# Fitting a helical minibinder to a Hyphomicrobiales toxin

This site on a Hyphomicrobiales toxin poses a mixed chemical problem. Its helices carry several glutamates, which need water or polar partners, beside a tryptophan and aliphatic side chains that favor burial. A binder has to cover the nonpolar surface without stranding the charges.

Target sequence, possibly one domain of the toxin: MANRYHKIGLSPLAEADLENIWRYTVENWSIAQAETYHAEIVEAFEGLASGLKIGRPADIRDGYFKYAVGSHVVYYLLRDAEIAIIRILHRRMDVGRHL

Starting minibinder, 63 residues: SPEEERRARYYRLLRESAERLARKAERAARRGDSDETIARYRSKHRQALFLLEVQERRARADQ

Backbone model:
């Protein structure tokens, strides 16, 4: 299957989510673990954009998709040539309050 | 703003991490570490560069 999406966009809130995840991981674990986890999250973005990874509909809001990475869930929208990452929320969070 | 300041700090730290990961990959290669170890550092470095590139694209679009 050819790459359907070749751009990955991050919303300002998704950027803040990544910064919060980095800070939490560094404070509670280590810089090395934060580097590893960030790489895993970005690899998921790349897999979604290439079609190697396929998320599921996020039932809470029409048009949204979700994909689990570690302890977090990536919420994103599909556009013509872009995957727009909207939020990256811990899997135990109430999604309705954060989307 | 506090949000802009936090974001700027995050990208500065990410840039520093990317530089460190590149050096770790180079040292691992010189030491003869396993291919898996070297690839792991290189992969982490590439992923950090991706996020820095996203920031750069947004900054240009905002000008």
């Amino acid at each position: 299957m050819a790459n359907r999406y070749h751009k990955i966009g991050l919303s300002p809130l998704a950027e803040a989510d990544l910064e919060n995840i980095w800070r939490y991981t560094v404070e509670n674990w280590s810089i090395a673990q934060a580097e590893t986890y960030h790489a895993e999250i970005v690899e998921a973005f790349e897999g979604l954009a290439s079609g190697l990874k396929i998320g599921r509909p996020a039932d809470i809001r029409d048009g949204y998709f979700k994909y689990a990475v570690g302890s977090h869930v990536v919420y994103y929208l599909l556009r013509d040539a872009e995957i727009a990452i909207i939020r990256i929320l811990h899997r135990r969070m109430d999604v309705g309050r954060h989307l | 703003s506090p949000e802009e300041e936090r974001r700027a700090r995050y990208y500065r730290l990410l840039r520093e991490s990317a530089e460190r990961l590149a050096r770790k990959a180079e040292r691992a290669a010189r030491r003869g570490d396993s291919d898996e170890t070297i690839a792991r550092y290189r992969s982490k470095h590439r992923q950090a560069l991706f996020l820095l590139e996203v920031q750069e694209r947004r900054a240009r679009a905002d000008q």

Every structure and every effect on binding here comes from computation, not experiment.

On the starting binder's first helix, Tyr10 lies against target Leu18, Glu19, Trp22 and His38, while Ser17 and Arg20 engage target Glu35. On its second, Phe50 covers target Ile8 and Val42, and Arg58 pairs with target Glu15. Each trial makes one or more swaps in the working design, the best binder so far, and is compared with it.

## The surface around target Trp22 and Glu35

Trial 1. Does tyrosine 10 to phenylalanine strengthen or weaken the complex?

Result: It weakens the predicted complex. Without its hydroxyl, the ring cannot hydrogen-bond to target His38. The binder shifts, placing Phe10 against target Trp22, Arg23, Val26 and Glu27, which suggests that the hydroxyl helps hold the helix in register.

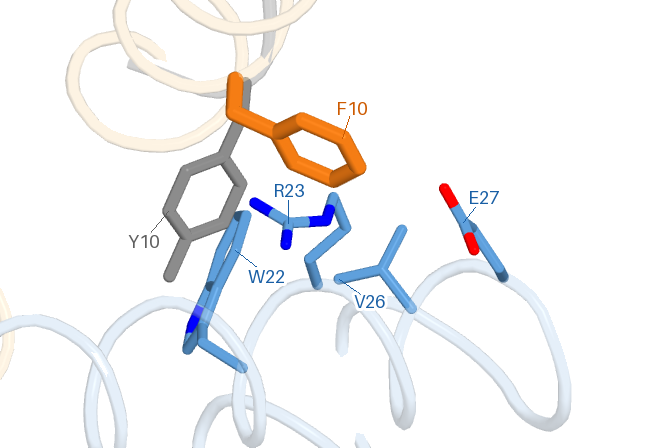
Tyrosine 10 (old side chain, gray) to phenylalanine (new, orange), overlaid in the new pose, with target Trp22, Arg23, Val26 and Glu27 in blue. Throughout, dashed lines are the polar contacts of just the one model drawn; the text goes by what most predictions agree on, which may be fewer bonds.

Trial 2. Should we expect tyrosine 10 to phenylalanine with arginine 58 to isoleucine to leave binding intact, or change it?

Result: Predicted binding changes, much for the worse. Neither replacement can make the old polar contacts, including Arg58's salt bridge to target Glu15 and hydrogen bond to the target's Leu10 backbone. No reliable pose emerges, so the new contacts are unknown.

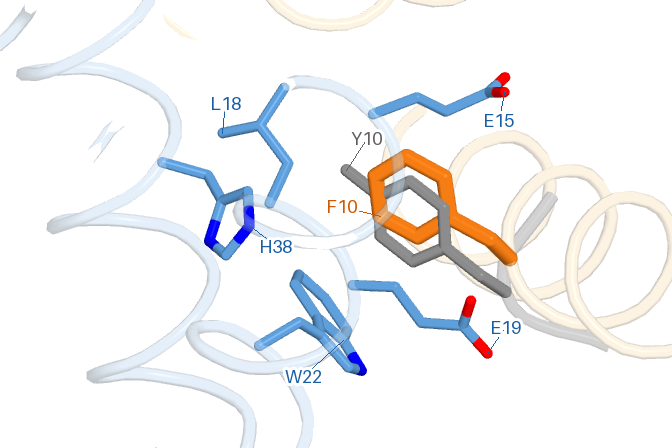
Tyrosine 10 to phenylalanine, with target Leu18, Trp22 and His38.

Trial 3. How would binding shift with arginine 6 to glutamate and lysine 44 to isoleucine?

Result: It is predicted to weaken. Binder Glu6 gains a salt bridge to target Arg23, but Ile44 loses lysine's hydrogen bond to target Thr36 and rests against Glu35 and Ala39. Hydrocarbon beside a carboxylate may be costly, though neither swap is isolated.

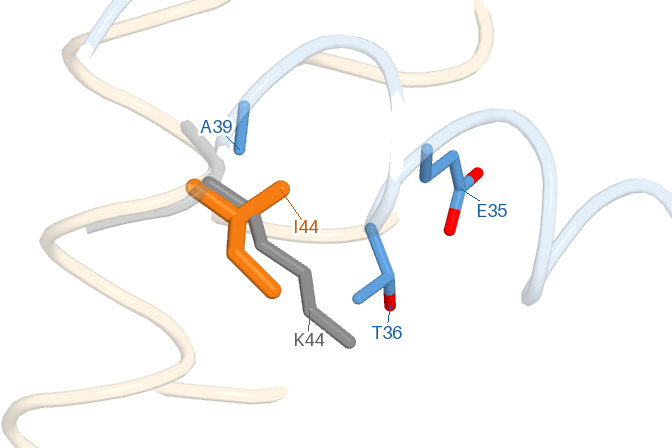
Lysine 44 to isoleucine, with target Glu35, Thr36 and Ala39.

Trial 4. Is the serine 17 to tyrosine variant expected to keep, gain or lose binding?

Result: It is expected to lose a great deal. Serine fits against target Trp22 and hydrogen-bonds to Glu35. A ring probably overfills that space, although the variant has no dependable pose to confirm this.

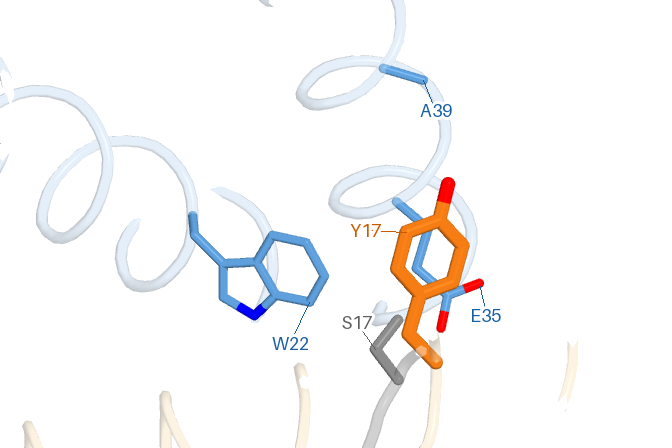
Serine 17 to tyrosine, with target Trp22, Glu35 and Ala39.

Trial 5. Is binding lost with tyrosine 10 to tryptophan?

Result: Yes, predicted binding declines sharply. The indole still covers target Leu18, Glu19 and Trp22 but loses the His38 hydrogen bond, and binder Arg7 loses its salt bridge to target Glu15. More aromatic surface apparently cannot replace a well-placed hydroxyl.

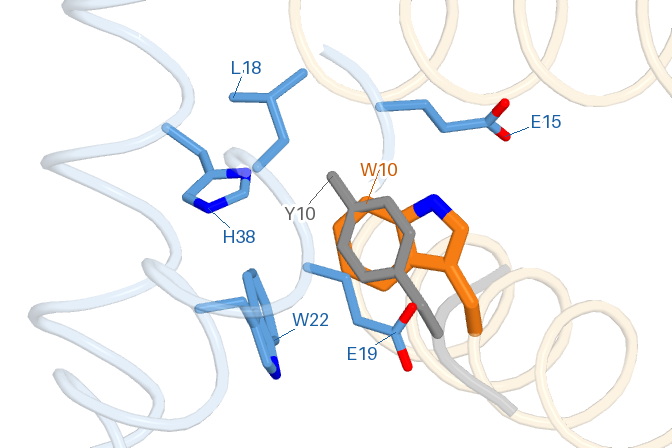
Tyrosine 10 to tryptophan, with target Leu18, Glu19, Trp22 and His38.

Trial 6. Will serine 17 to tryptophan with arginine 58 to leucine let the binder engage more strongly?

Result: No, far less strongly in the prediction, which cannot place the binder with confidence. Crowding at position 17 would fit trial 4, but leucine also removes the charge that pairs with target Glu15.

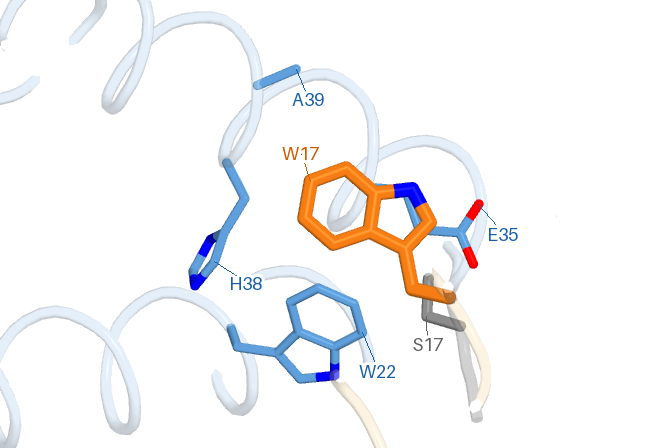
Serine 17 to tryptophan, with target Trp22, Glu35 and His38.

Trial 7. Does tyrosine 10 to histidine with arginine 58 to glutamine strengthen or weaken the complex?

Result: It weakens the modelled complex. Of tyrosine's partners, His10 keeps only target Leu18. Binder Gln58 still hydrogen-bonds to the target's Leu10 backbone but meets Glu15 with a hydrogen bond instead of a salt bridge. Either loss could contribute.

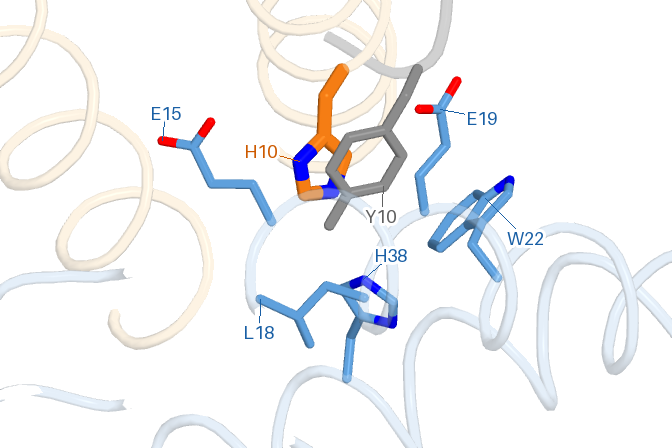
Tyrosine 10 to histidine, with target Leu18, Trp22 and His38.

## The charged flank near target Glu15, Glu19 and Arg23

Trial 8. Should we expect leucine 13 to glutamate with lysine 44 to arginine to leave binding intact, or change it?

Result: Predicted binding changes for the better, and both swaps enter the working design. Where leucine only grazes target Trp22, Glu13 lies against it, hydrogen-bonds to it and forms a salt bridge with target Arg23. Binder Arg44 keeps contact with target Ala39 but not Thr36. The new polar pairings are a plausible cause, though credit belongs to the swaps jointly.

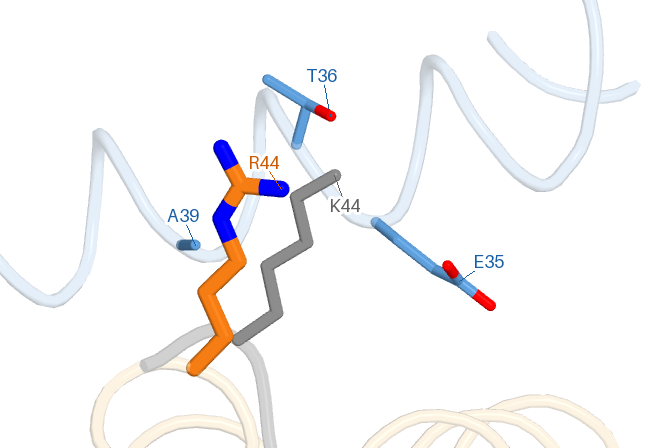
Lysine 44 to arginine, with target Glu35, Thr36 and Ala39.

Trial 9. How would binding shift if the binder took on arginine 6 to lysine and arginine 58 to valine?

Result: Computed binding would likely weaken. Either side chain at position 6 merely brushes target Glu19. Arg58 rests on target Glu15, which valine scarcely reaches, making that shortening the likelier explanation.

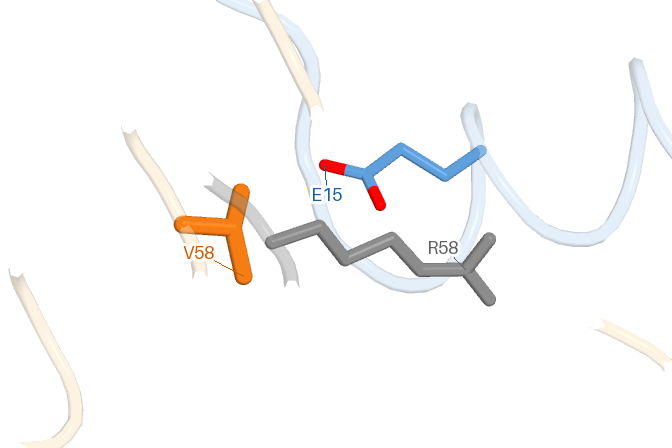
Arginine 58 to valine, overlaid in the new pose, with target Glu15.

Trial 10. Is the arginine 7 to histidine variant expected to keep, gain or lose binding?

Result: It is expected to gain binding, and the swap is carried forward. In the working design at this point, Arg7 hardly meets target Glu19, whereas His7 hydrogen-bonds to it. The shorter, less flexible side chain may position its donor better.

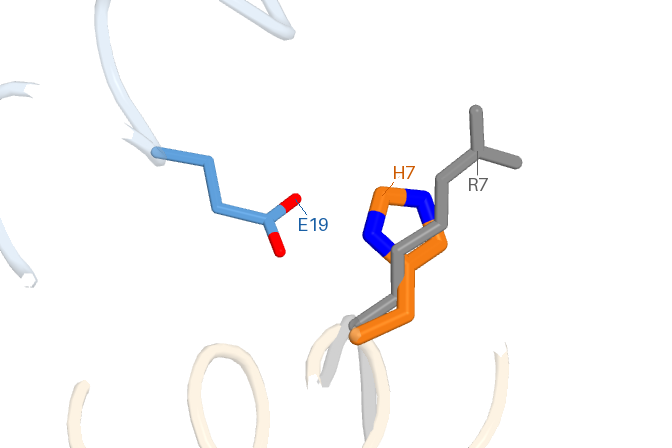
Arginine 7 to histidine, with target Glu19.

Trial 11. Is binding lost with tyrosine 11 to arginine?

Result: No, predicted binding improves, and Arg11 joins the working design. Neither side chain touches the target consistently, so direct contacts offer no explanation. Elsewhere, binder Tyr10 gains contact with target Leu18, Gln55 hydrogen-bonds to the target's Glu15 backbone, and Arg58 trades its target Pro12 contact and Glu15 salt bridge for contact with Ala16. This resettling, or added positive charge near an acidic surface, may help.

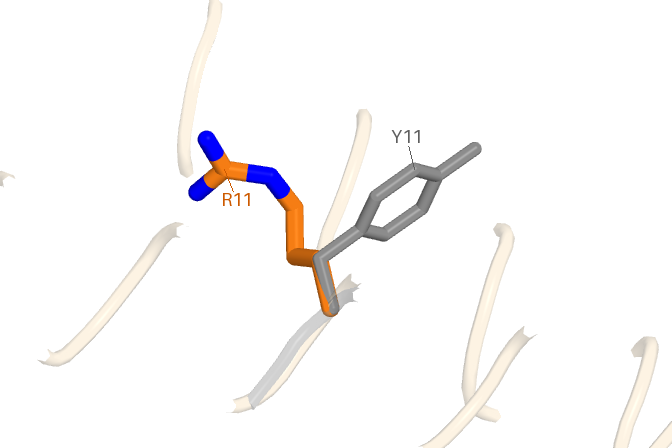
Tyrosine 11 to arginine, with no target residue near enough to draw.

Trial 12. Will tyrosine 10 to histidine alone let the binder engage more strongly?

Result: No, far less strongly by prediction. Histidine stays against target Glu19 and Trp22 but loses Leu18 and the hydrogen bond to His38. It seems too short to span these partners.

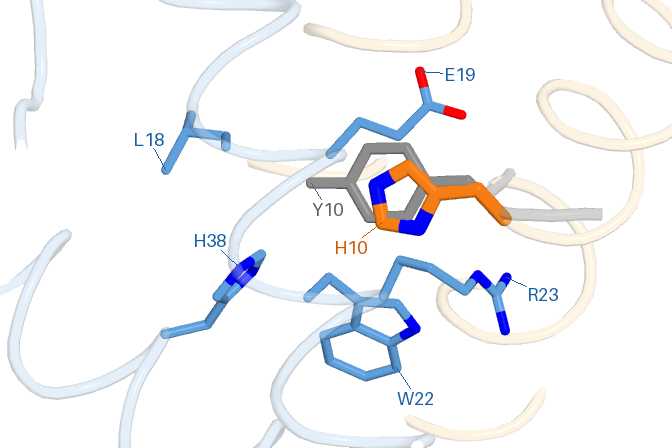
Tyrosine 10 to histidine, with target Leu18, Glu19, Trp22 and His38.

## The patch around target Val42

Trial 13. Does glutamine 47 to arginine strengthen or weaken the complex?

Result: It is predicted to do neither, so Gln47 stays. Arginine replaces a hydrogen bond to target Glu46 with a salt bridge and adds contact with target Ala39 and Glu43. The cost of ordering and desolvating a long side chain may cancel those gains.

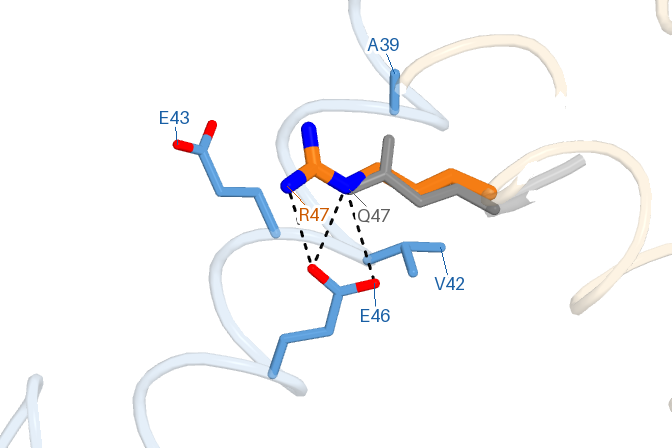
Glutamine 47 to arginine, with target Ala39, Val42, Glu43 and Glu46.

Trial 14. Should we expect arginine 44 to glutamate with phenylalanine 50 to tyrosine to leave binding intact, or change it?

Result: Expect a large change for the worse. Binder Glu44 hydrogen-bonds to target Thr36 but brings negative charge close to Glu35. Binder Tyr50 keeps target Leu10 and Val42 while losing Ile8. Repulsion and a hydroxyl in a nonpolar patch are both possible causes.

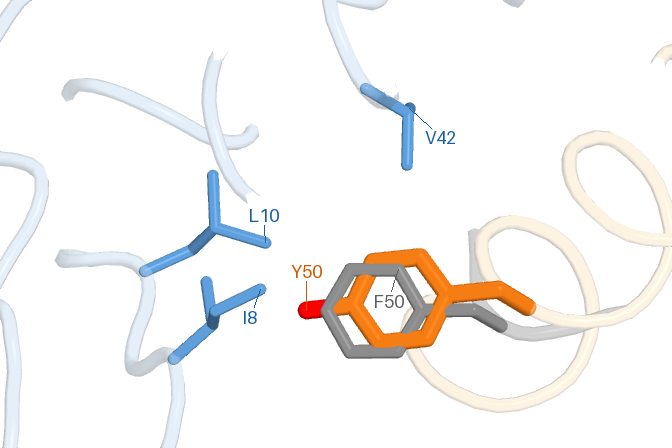
Phenylalanine 50 to tyrosine, with target Ile8, Leu10 and Val42.

Trial 15. How would binding shift with phenylalanine 50 to isoleucine?

Result: It is predicted to weaken. Phenylalanine reaches from Val42 on a target helix to Ile8 and Leu10 on a target strand. Isoleucine meets only target Val42 and Glu46, suggesting that reach matters as well as hydrophobicity.

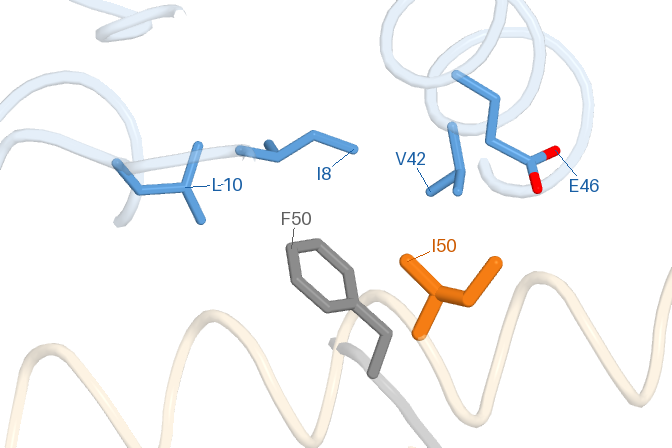
Phenylalanine 50 to isoleucine, with target Ile8, Leu10, Val42 and Glu46.

## The face of the binder's first helix

Trial 16. Is the tyrosine 10 to arginine variant expected to keep, gain or lose binding?

Result: It is expected to lose heavily, and no trustworthy pose is found. Despite nearby target Glu19, a flexible cation is probably a poor substitute for a ring lying against target Leu18 and Trp22.

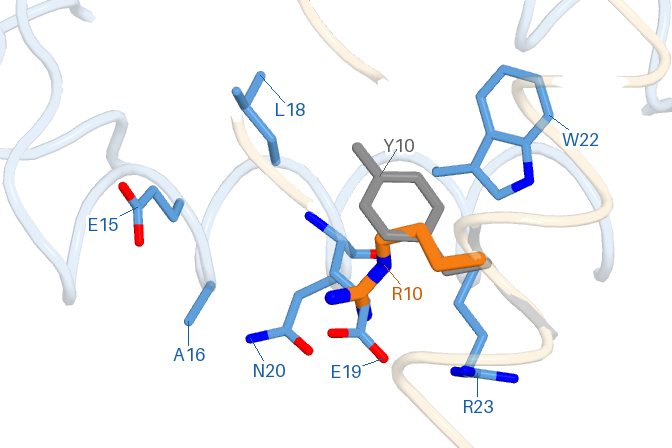
Tyrosine 10 to arginine, laid onto the earlier pose, with target Leu18, Glu19 and Trp22.

Trial 17. Is binding lost with arginine 6 to tyrosine?

Result: No, predicted binding is about the same, and Arg6 stays. Arginine only skims target Glu19, while tyrosine lies on target Glu19 and Arg23 and hydrogen-bonds to Asn20. Binder Tyr10 loses contact with target Leu18, perhaps offsetting this.

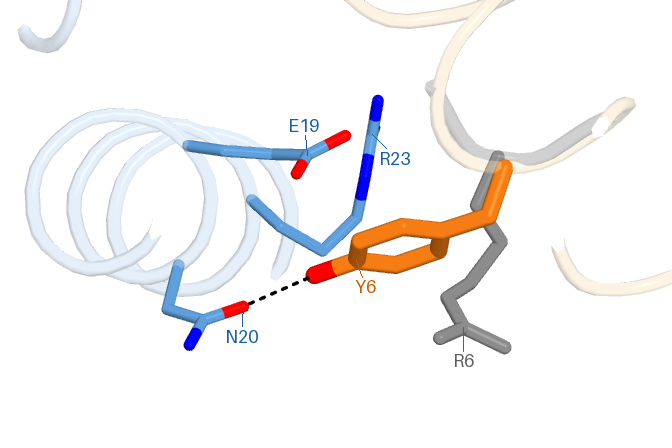
Arginine 6 to tyrosine, with target Glu19, Asn20 and Arg23.

Trial 18. Will leucine 14 to alanine with arginine 20 to isoleucine let the binder engage more strongly?

Result: No, modelled binding is far weaker. Alanine still touches target Trp22, but Ile20 loses the salt bridge to target Glu35. The binder shifts, and its His7 lets go of target Glu19. Lost bulk, lost charge or both may unseat the helix.

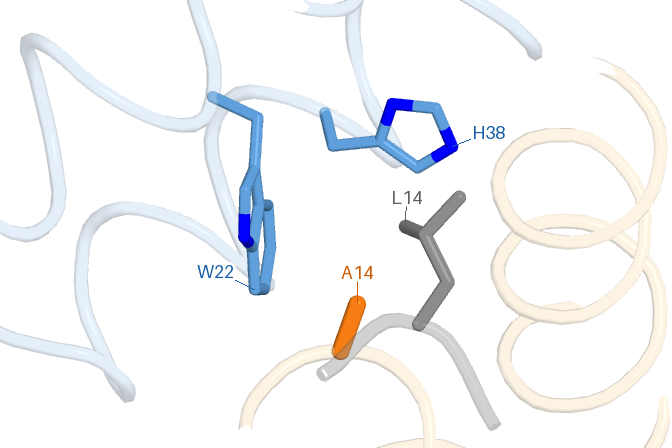
Leucine 14 to alanine, with target Trp22 and His38.

Trial 19. Does tyrosine 10 to phenylalanine with arginine 58 to tyrosine strengthen or weaken the complex?

Result: It greatly weakens the predicted complex. Phe10 keeps the ring's packing but not the hydrogen bond to target His38. Tyr58 rests on target Pro12 and Glu15, giving up the salt bridge that Arg58 now makes with target Glu19. Both polar losses may count.

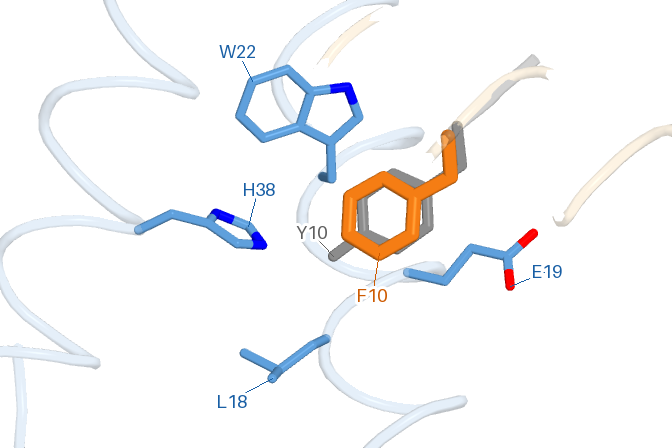
Tyrosine 10 to phenylalanine, with target Leu18, Glu19, Trp22 and His38.

## The whole interface

The best design overall comes from trial 11 and carries leucine 13 to glutamate, lysine 44 to arginine, arginine 7 to histidine and tyrosine 11 to arginine. Its interface is confidently modelled, and its predicted binding is far better than the start's.

Final sequence: SPEEERHARYRRELRESAERLARKAERAARRGDSDETIARYRSRHRQALFLLEVQERRARADQ

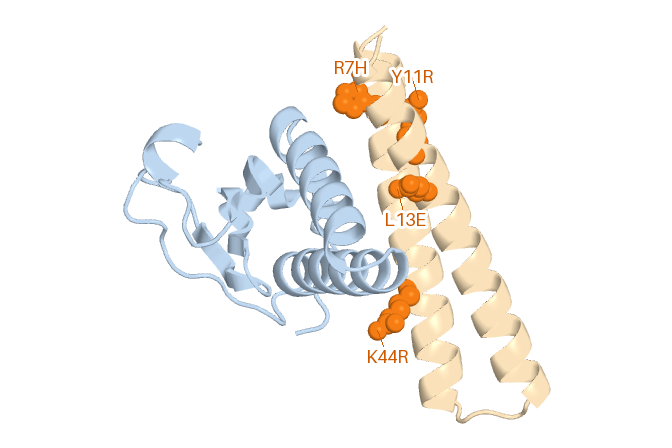
The final complex, with the target pale blue, the binder pale orange and side chains that differ from the start as orange spheres.

The predictions favor two aromatic anchors on the binder. Tyr10 combines packing on target Leu18, Glu19 and Trp22 with a hydrogen bond to His38, and no replacement tried matches it. Phe50 spans target Ile8, Leu10 and Val42.

Around these anchors, they favor polar partners: His7 for target Glu19, a small Ser17 and a positive Arg20 for target Glu35, and a long, positive Arg58 near target Glu15 and Glu19. Glu13 beside target Trp22 is favored together with Arg44, and Arg11 appears to help indirectly. The evidence for positions 13, 20, 44 and 58 comes only from paired swaps.

The predictions argue against bulky rings at position 17 and a shorter side chain at 50 and, less certainly, against an acid at 44 or uncharged residues at 20 and 58. Extra contacts at positions 6 and 47 bring no predicted gain by themselves.